An aspartate on a helix of the nitrogen regulatory protein P-II, from Pseudomonadota, stands out as an acidic anchor beside a largely nonpolar patch. The binder aimed at this site is a nanobody.

Target sequence: MKEIKAYVHASRIADVIAGLKGSTVWGDPNHDEHNLAVYVVKGSLVPLDDAERHYSLELGEEIINEYKVELHCHDEDVPALVDVIRRTARTGSAVAGWIYVMDIASAEPIR

Starting nanobody: QVQLVESGGGVVQPGRSLRLSCAASGSISSKMAMGWYRQAPGKQRELVASINGSGGIANYADSVKGRFTISRDNSKNTMYLQMNSLKPEDTAVYYCYAFEIESYEGGRIKFDFYWGQGTQVTVSS

In silico complex, binder last:
Amino acid sequence: MKEIKAYVHASRIADVIAGLKGSTVWGDPNHDEHNLAVYVVKGSLVPLDDAERHYSLELGEEIINEYKVELHCHDEDVPALVDVIRRTARTGSAVAGWIYVMDIASAEPIR
Amino acid sequence: QVQLVESGGGVVQPGRSLRLSCAASGSISSKMAMGWYRQAPGKQRELVASINGSGGIANYADSVKGRFTISRDNSKNTMYLQMNSLKPEDTAVYYCYAFEIESYEGGRIKFDFYWGQGTQVTVSS
Repeated sequence: MKEIKAYVHASRIADVIAGLKGSTVWGDPNHDEHNLAVYVVKGSLVPLDDAERHYSLELGEEIINEYKVELHCHDEDVPALVDVIRRTARTGSAVAGWIYVMDIASAEPIR
Repeated sequence: QVQLVESGGGVVQPGRSLRLSCAASGSISSKMAMGWYRQAPGKQRELVASINGSGGIANYADSVKGRFTISRDNSKNTMYLQMNSLKPEDTAVYYCYAFEIESYEGGRIKFDFYWGQGTQVTVSS
């Protein structure tokens, strides 16, 4: 079992989520078999418009709001899900985000 | 809870147009992102188009750019997909979706995802 973790620009999060849930390897989009989690994080992705540049400068940190996406999946589904994230998260920037794939030593639901 | 119902599908000749509608049974807020998927027999599901809550930003699959237009009317709780210059390759079941961020604590976002039942579009010569 693998964890996929992705950092993506805020403008792309809706398409990333829709792409994941719409993938044939996701299964039933109404069942959460992947424990999909999304967080707003402060990150160093390049601002894409004047509003984001202004927000980042007001913070004095040259940062923007971006999203961290976390999910788990079977090993065989990783290539399809990474491809979905890669395609849906593009912004035209040289680096539009990051995708990490990590091993899960064990996982079980808390009952 | 929001239920989504697609309509406007049918059988048309190549080069013709169809307009799909996606009506919501509850209030659609300007915070709801919405869009369309399609799945043809034997093919993977494909994101066709998406639109943000205000309707100001839309995204399209490369295969439909310039032919399809997504729009929404929040006062009518309805999203539309105008499909022009239809091709046999556009034959599929079309599903609308919506998701909304409900609320969150401690940084994790809670969101609801809604998926319609689909409407068949067939483009045949």

Numbering runs sequentially along each chain rather than following an antibody scheme. All structures and binding changes here are computed predictions, not laboratory measurements.

The aspartate is Asp15, and it initially hydrogen-bonds to the binder's Ser50. The binder's framework and CDR3 cover the surrounding helix, while CDR3 also pairs with a target strand at Val38. Each variant is made from, and compared with, the parent sequence, the best design so far.

## Variant 1: positions 107 and 109

What happens when G107L/I109W enlarges two CDR3 residues?

Result: The pair is predicted to diminish binding. In the parent, Gly107 grazes the target's strand, while Ile109 makes a backbone hydrogen bond with target Val38 and packs against Val38, Tyr39, Val40 and Tyr67. The variant has no reliable pose. Added bulk may obstruct strand pairing, though neither mutation is tested alone here.

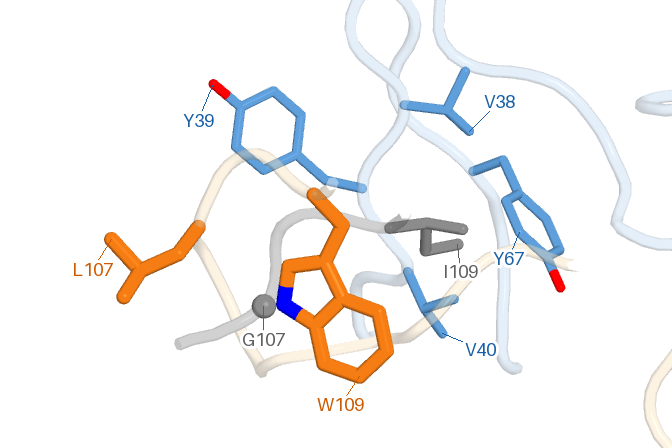
G107L/I109W near target Val38, Tyr39, Val40 and Tyr67, with old side chains gray, new ones orange and target residues blue. These views use one predicted model apiece and draw its polar contacts as dashes; the discussion ignores those that don't recur across predictions.

## Variant 2: positions 50 and 99

How does S50R/F99V, spanning CDR2 and CDR3, fare?

Result: Binding is predicted to diminish. The parent's Ser50 bonds to target Asp15, and Phe99 rests on target Ala14 and Ile17. Arginine could complement the aspartate's charge but may be too long, while valine offers less nonpolar surface. With no dependable pose, both explanations remain guesses.

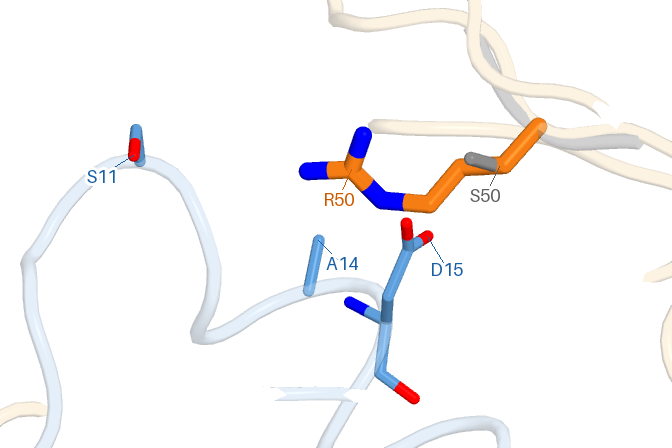
S50R, with the variant laid onto the parent's pose, near target Ser11, Ala14 and Asp15.

## Variant 3: position 113

What does F113L, replacing a CDR3 ring with a branched chain, do?

Result: It is predicted to boost binding greatly. Phenylalanine packed against target Lys21, whereas leucine reaches both Lys21 and Ala18. The pose shifts: binder Tyr37 moves a backbone hydrogen bond from target Ala18 to Asp15, and binder Asn59 meets target Arg12. The smaller side chain probably lets the nanobody settle better against the helix. F113L joins the parent sequence.

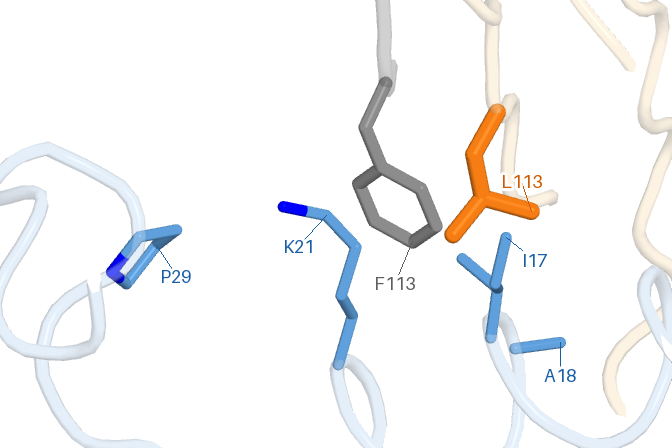
F113L beside target Ile17, Ala18, Lys21 and Pro29.

## Variant 4: position 50

How does S50T, which adds one methyl group in CDR2, compare?

Result: This mutation is predicted to diminish binding sharply. Threonine keeps serine's hydrogen bond to target Asp15 and also packs against it. The contacts do not explain the loss, although space here may be tight.

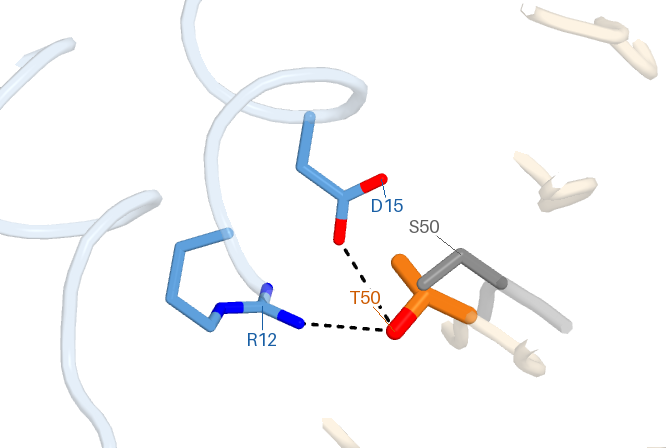
S50T next to target Arg12 and Asp15.

## Variant 5: position 109

What does I109W do on its own?

Result: The model predicts greatly diminished binding. Tryptophan retains the backbone bond to target Val38, but its packing moves from Val38 and Tyr67 to Tyr39 and Val40. Binder Tyr104 loses contact with target Val40, and binder Gly107 loses its backbone bond to the same residue. The large ring appears to disturb the neighboring strand pairing.

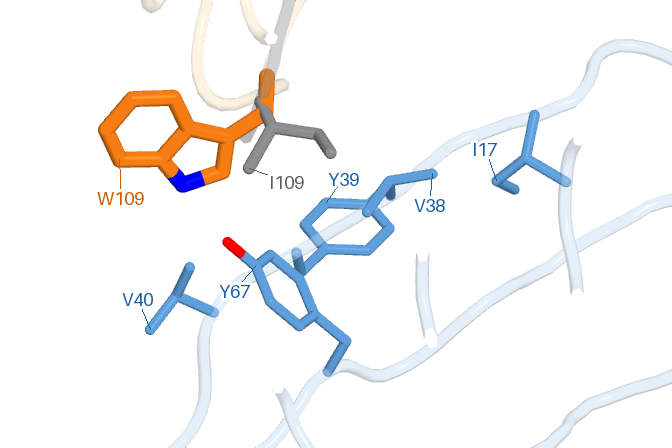
I109W among target Ile17, Val38, Tyr39, Val40 and Tyr67.

## Variant 6: position 97

What follows when Y97G removes a side chain at the base of CDR3?

Result: Binding is predicted to diminish steeply. In the parent, Tyr97 hydrogen-bonds to target Asp15 and packs on Ala18. Glycine supplies neither hydroxyl nor ring and may loosen the loop, which could be why no credible pose emerges.

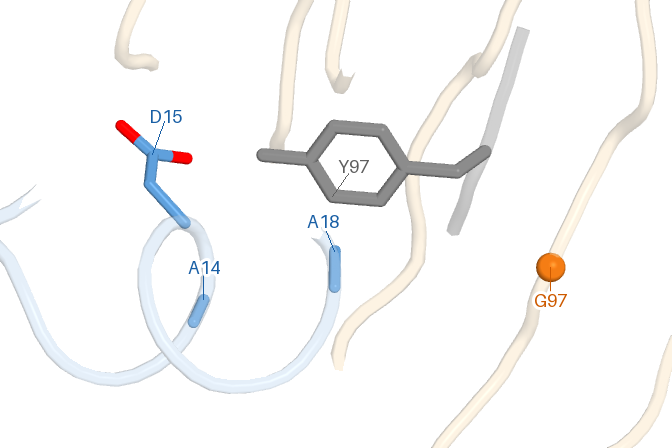
Y97G opposite target Ala14, Asp15 and Ala18.

## Variant 7: positions 50 and 99

How do the conservative swaps S50T/F99L behave together?

Result: They are predicted to diminish binding substantially. Thr50 still bonds to target Asp15, and Leu99 covers target Ala14 and Ile17 as phenylalanine did, but binder Tyr37 and Leu47 lose their contacts with Asp15. S50T alone was already costly, so leucine's effect is unclear.

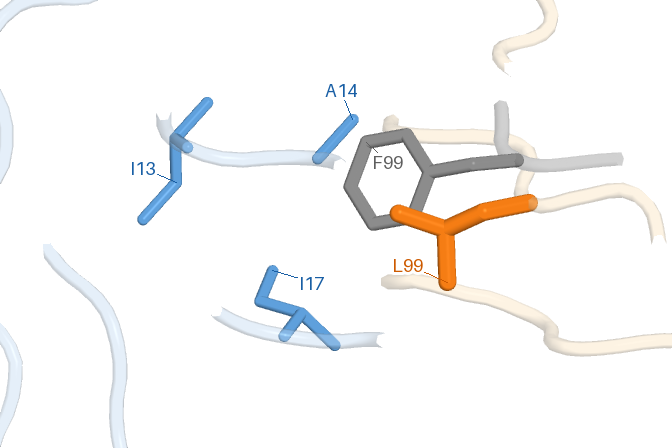
F99L near target Ile13, Ala14 and Ile17.

## Variant 8: positions 111 and 113

What if F111M/L113F removes one CDR3 ring and restores another?

Result: Predicted binding is much diminished, and the pose is uncertain. The parent's Phe111 lies against target Ile17, Lys21 and Leu36, with Leu113 alongside on Ala18 and Lys21. Restoring Phe113 undoes a favorable mutation, so flexible methionine cannot be assigned the blame.

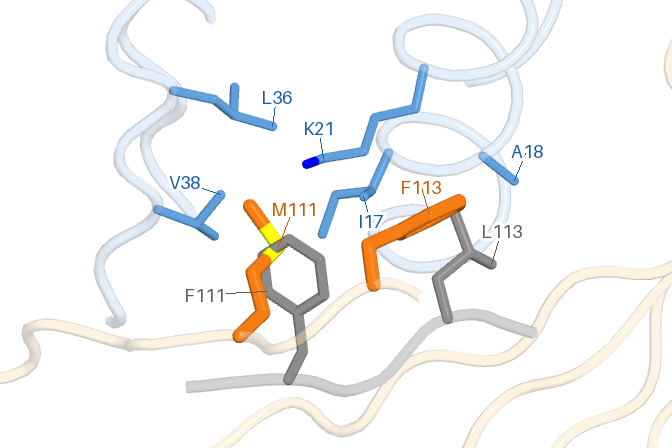
F111M/L113F with target Ile17, Ala18, Lys21, Leu36 and Val38.

## Variant 9: positions 59 and 113

What comes of N59Q/L113Y, which enlarges a residue in both CDR2 and CDR3?

Result: The combination is predicted to diminish binding markedly. The parent's Asn59 touches target Arg12, and Leu113 sits on the target helix, but the variant cannot be placed with confidence. A ring at 113 may again fit poorly, although the longer glutamine could contribute.

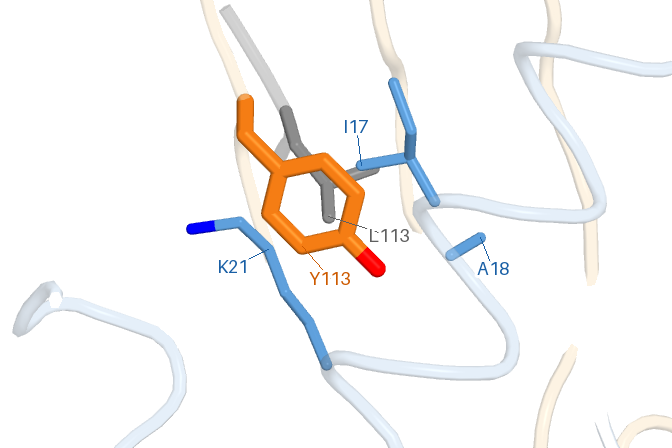
L113Y facing target Ile17, Ala18 and Lys21.

## Variant 10: positions 101 and 111

How does CDR3 respond to the more polar I101N/F111Y?

Result: The prediction is diminished binding. Asn101 hydrogen-bonds to target Tyr67, which isoleucine only brushed. Tyr111 keeps packing on target Ile17 and Lys21 and bonds to Lys21, but loses Leu36. The new bonds may not repay the cost of taking polar groups out of water.

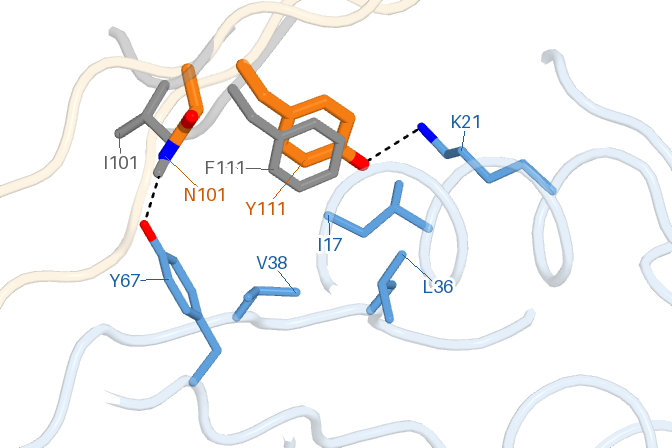
I101N/F111Y near target Ile17, Lys21, Leu36, Val38 and Tyr67.

## Variant 11: position 111

What is the effect of F111I, which keeps this CDR3 position nonpolar?

Result: It is predicted to diminish binding severely, with no trustworthy pose. Phenylalanine spans target Ile17 and Lys21 on the helix and Leu36 in a loop. The shorter, branched isoleucine probably cannot fill that space.

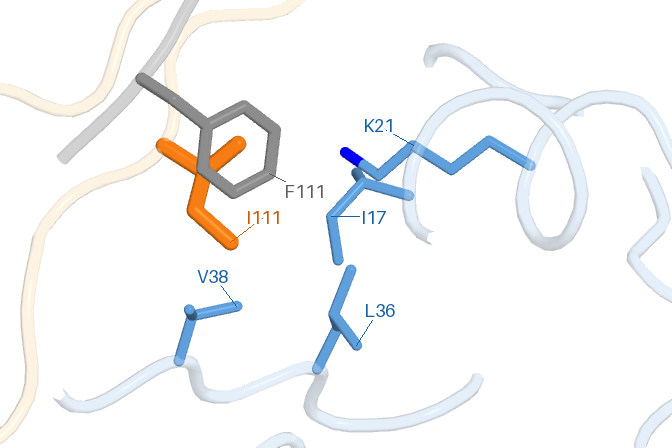
F111I amid target Ile17, Lys21, Leu36 and Val38.

## Variant 12: position 99

What happens when F99Y adds a hydroxyl in CDR3?

Result: Binding is predicted to diminish greatly. Phe99 packs against the nonpolar target residues Ala14 and Ile17, whereas the tyrosine variant finds no convincing placement. The hydroxyl may lack either room or a hydrogen-bond partner.

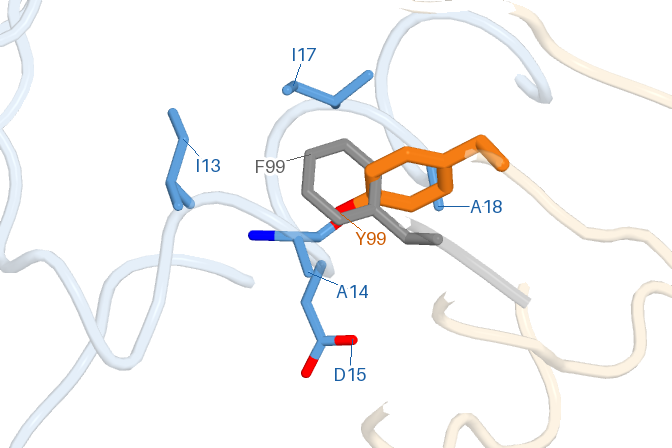
F99Y beside target Ile13, Ala14, Asp15, Ile17 and Ala18.

## Variant 13: positions 107 and 108

How does G107I/R108E, adding bulk and reversing a charge in CDR3, turn out?

Result: These mutations are predicted to diminish binding strongly. The parent's Gly107 pairs with the backbone of target Val40, while Arg108 bonds to the backbone of target Leu36 and lies over Ala37 and Tyr39. The variant's pose is unresolved. Isoleucine may restrict the loop's shape, and glutamate cannot donate arginine's side-chain hydrogen bonds; either could matter.

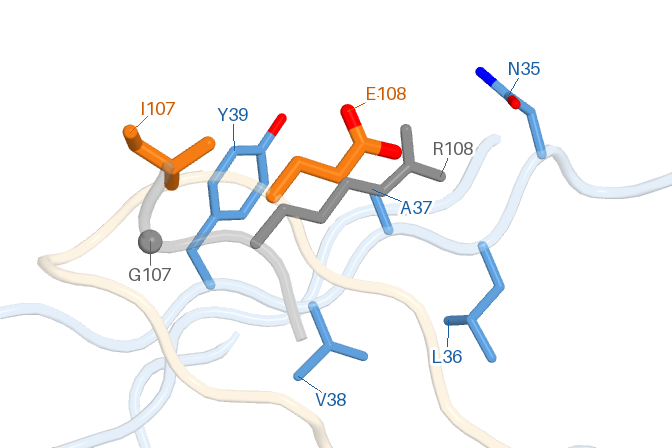
G107I/R108E along target Asn35, Leu36, Ala37, Val38 and Tyr39.

## Variant 14: positions 101 and 113

What does the CDR3 pair I101L/L113T do?

Result: Here the model predicts heavily diminished binding. Leu101 has no consistent target contact, though isoleucine had little. Thr113 only skims target Ile17 and Lys21, giving up leucine's packing, and binder Phe111 loses Lys21 too. Threonine is plausibly too short and polar, but it is not tested alone.

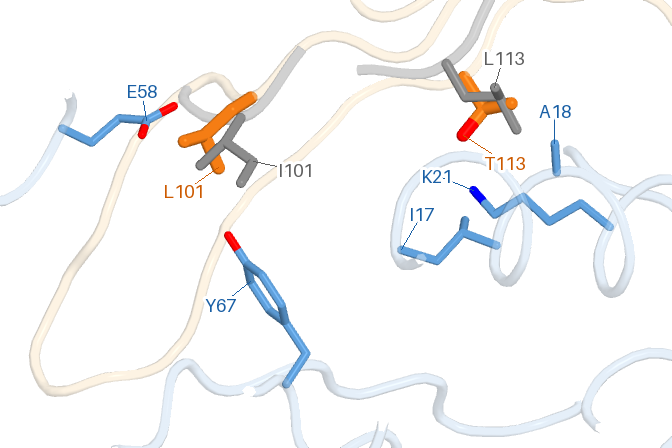
I101L/L113T with target Ile17, Ala18, Lys21, Glu58 and Tyr67.

## Variant 15: positions 57 and 104

What if I57Y/Y104T adds a tyrosine to CDR2 and removes one from CDR3?

Result: The pair is predicted to boost binding. Ile57 scarcely reached target Ala51, but Tyr57 packs against target Ser11, Ala51, Glu52 and Tyr55 and hydrogen-bonds to Ser11. Thr104 trades tyrosine's packing on target Val40 for a bond to Glu61. Binder Asn52 and Ser54 now bond to target Glu58, and Asn52 also packs on Tyr55. The wider interface probably explains the gain, though credit cannot be divided. Both mutations enter the parent sequence.

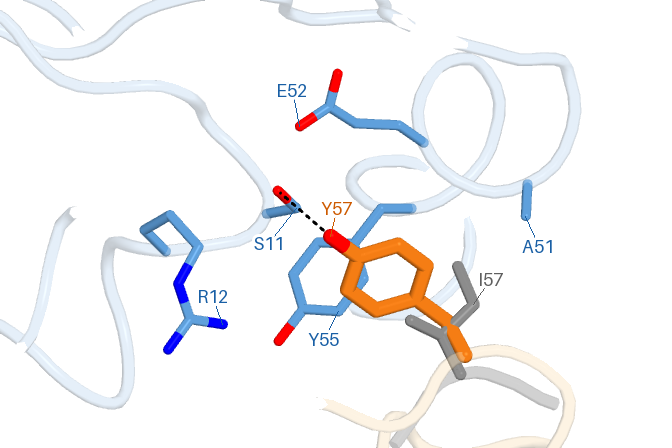
I57Y near target Ser11, Arg12, Ala51, Glu52 and Tyr55.

## Variant 16: position 54

How does S54I, making a CDR2 residue nonpolar, fare?

Result: It is predicted to diminish binding. Serine's hydrogen bond to target Glu58 disappears, and isoleucine finds no lasting contact. Binder Asn52 also loses target Tyr55 and Glu58, suggesting that these polar contacts support one another.

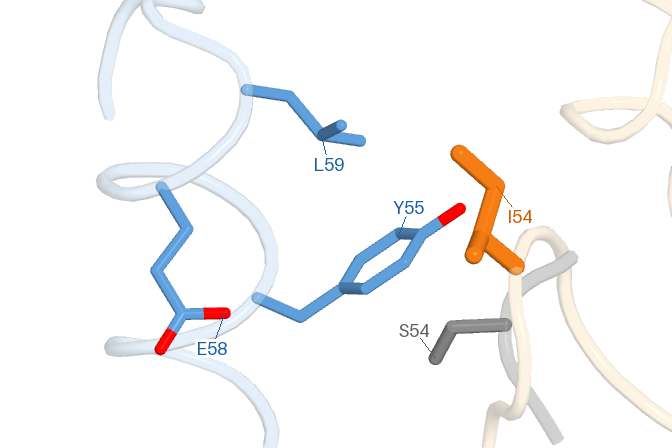
S54I near target Tyr55, Glu58 and Leu59.

## Variant 17: positions 54 and 109

What results from S54N/I109Y, one mutation each in CDR2 and CDR3?

Result: Binding is predicted to diminish by a wide margin. Although polar, Asn54 fails to keep serine's bond to target Glu58, and binder Asn52 again loses its partners. Tyr109 preserves isoleucine's contacts and adds target Val40. The visible losses lie in CDR2, but a cost from the larger ring cannot be excluded.

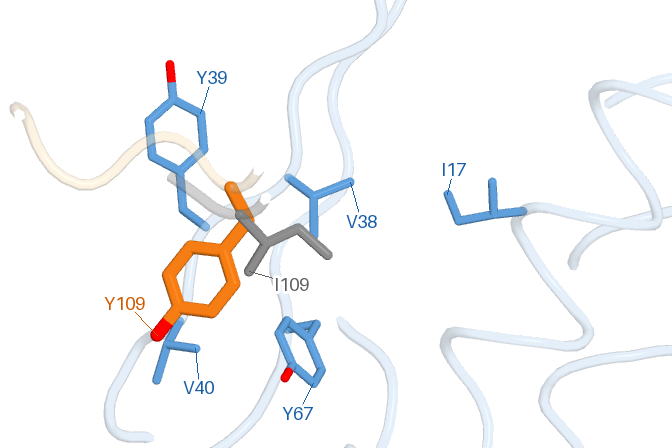
I109Y among target Ile17, Val38, Tyr39, Val40 and Tyr67.

## Variant 18: positions 30 and 99

What happens when S30K/F99Y combines a CDR1 lysine with the CDR3 tyrosine?

Result: Predicted binding is greatly diminished, with no reliable pose. Ser30 lightly touched target Glu58, which lysine might attract. However, F99Y alone was already damaging at target Ala14 and Ile17, so lysine's effect is unknown.

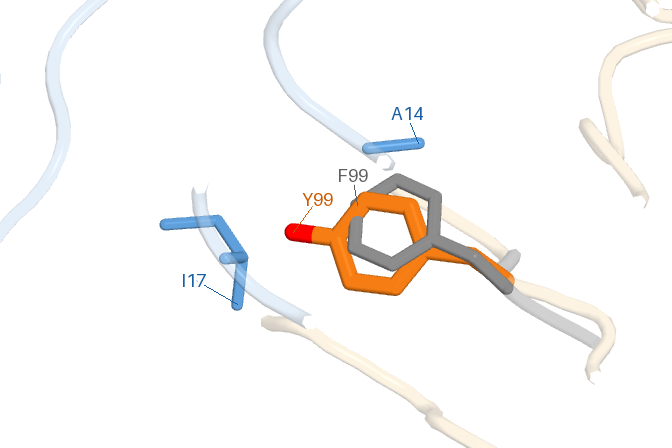
F99Y against target Ala14 and Ile17.

## What this target wants

The best design carries I57Y/Y104T/F113L. It has a confidently modelled interface and is predicted to bind far better than the starting nanobody.

Final sequence: QVQLVESGGGVVQPGRSLRLSCAASGSISSKMAMGWYRQAPGKQRELVASINGSGGYANYADSVKGRFTISRDNSKNTMYLQMNSLKPEDTAVYYCYAFEIESTEGGRIKFDLYWGQGTQVTVSS

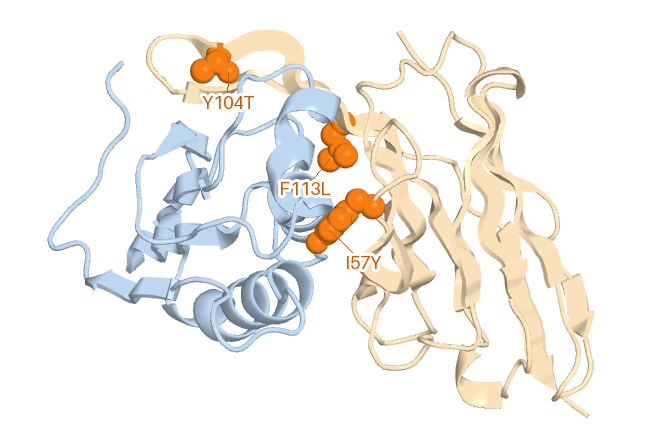
The final complex, with the target pale blue, the binder pale orange and side chains that differ from the start as orange spheres.

Along the target's Ala14 to Lys21 helix, the predictions favor closely fitted nonpolar side chains: phenylalanine at binder positions 99 and 111, and leucine at 113. Target Asp15 is best met by the binder's small Ser50 and by Tyr97, with framework Tyr37 bonding to its backbone.

At the target's strand, they favor keeping binder Gly107, Arg108 and Ile109, which bond to the backbones of Val40, Leu36 and Val38. Around target Tyr55, Glu58 and Glu61, they favor binder Tyr57 and Thr104, tested only together, with Asn52 and Ser54 bonding to Glu58.

The predictions argue against larger residues at binder positions 50, 54 and 109, a hydroxyl on the ring at 99, a return to a ring at 113, and trimming the aromatics at 97 or 111. Extra contacts alone do not ensure better predicted binding, so check what each mutation displaces nearby.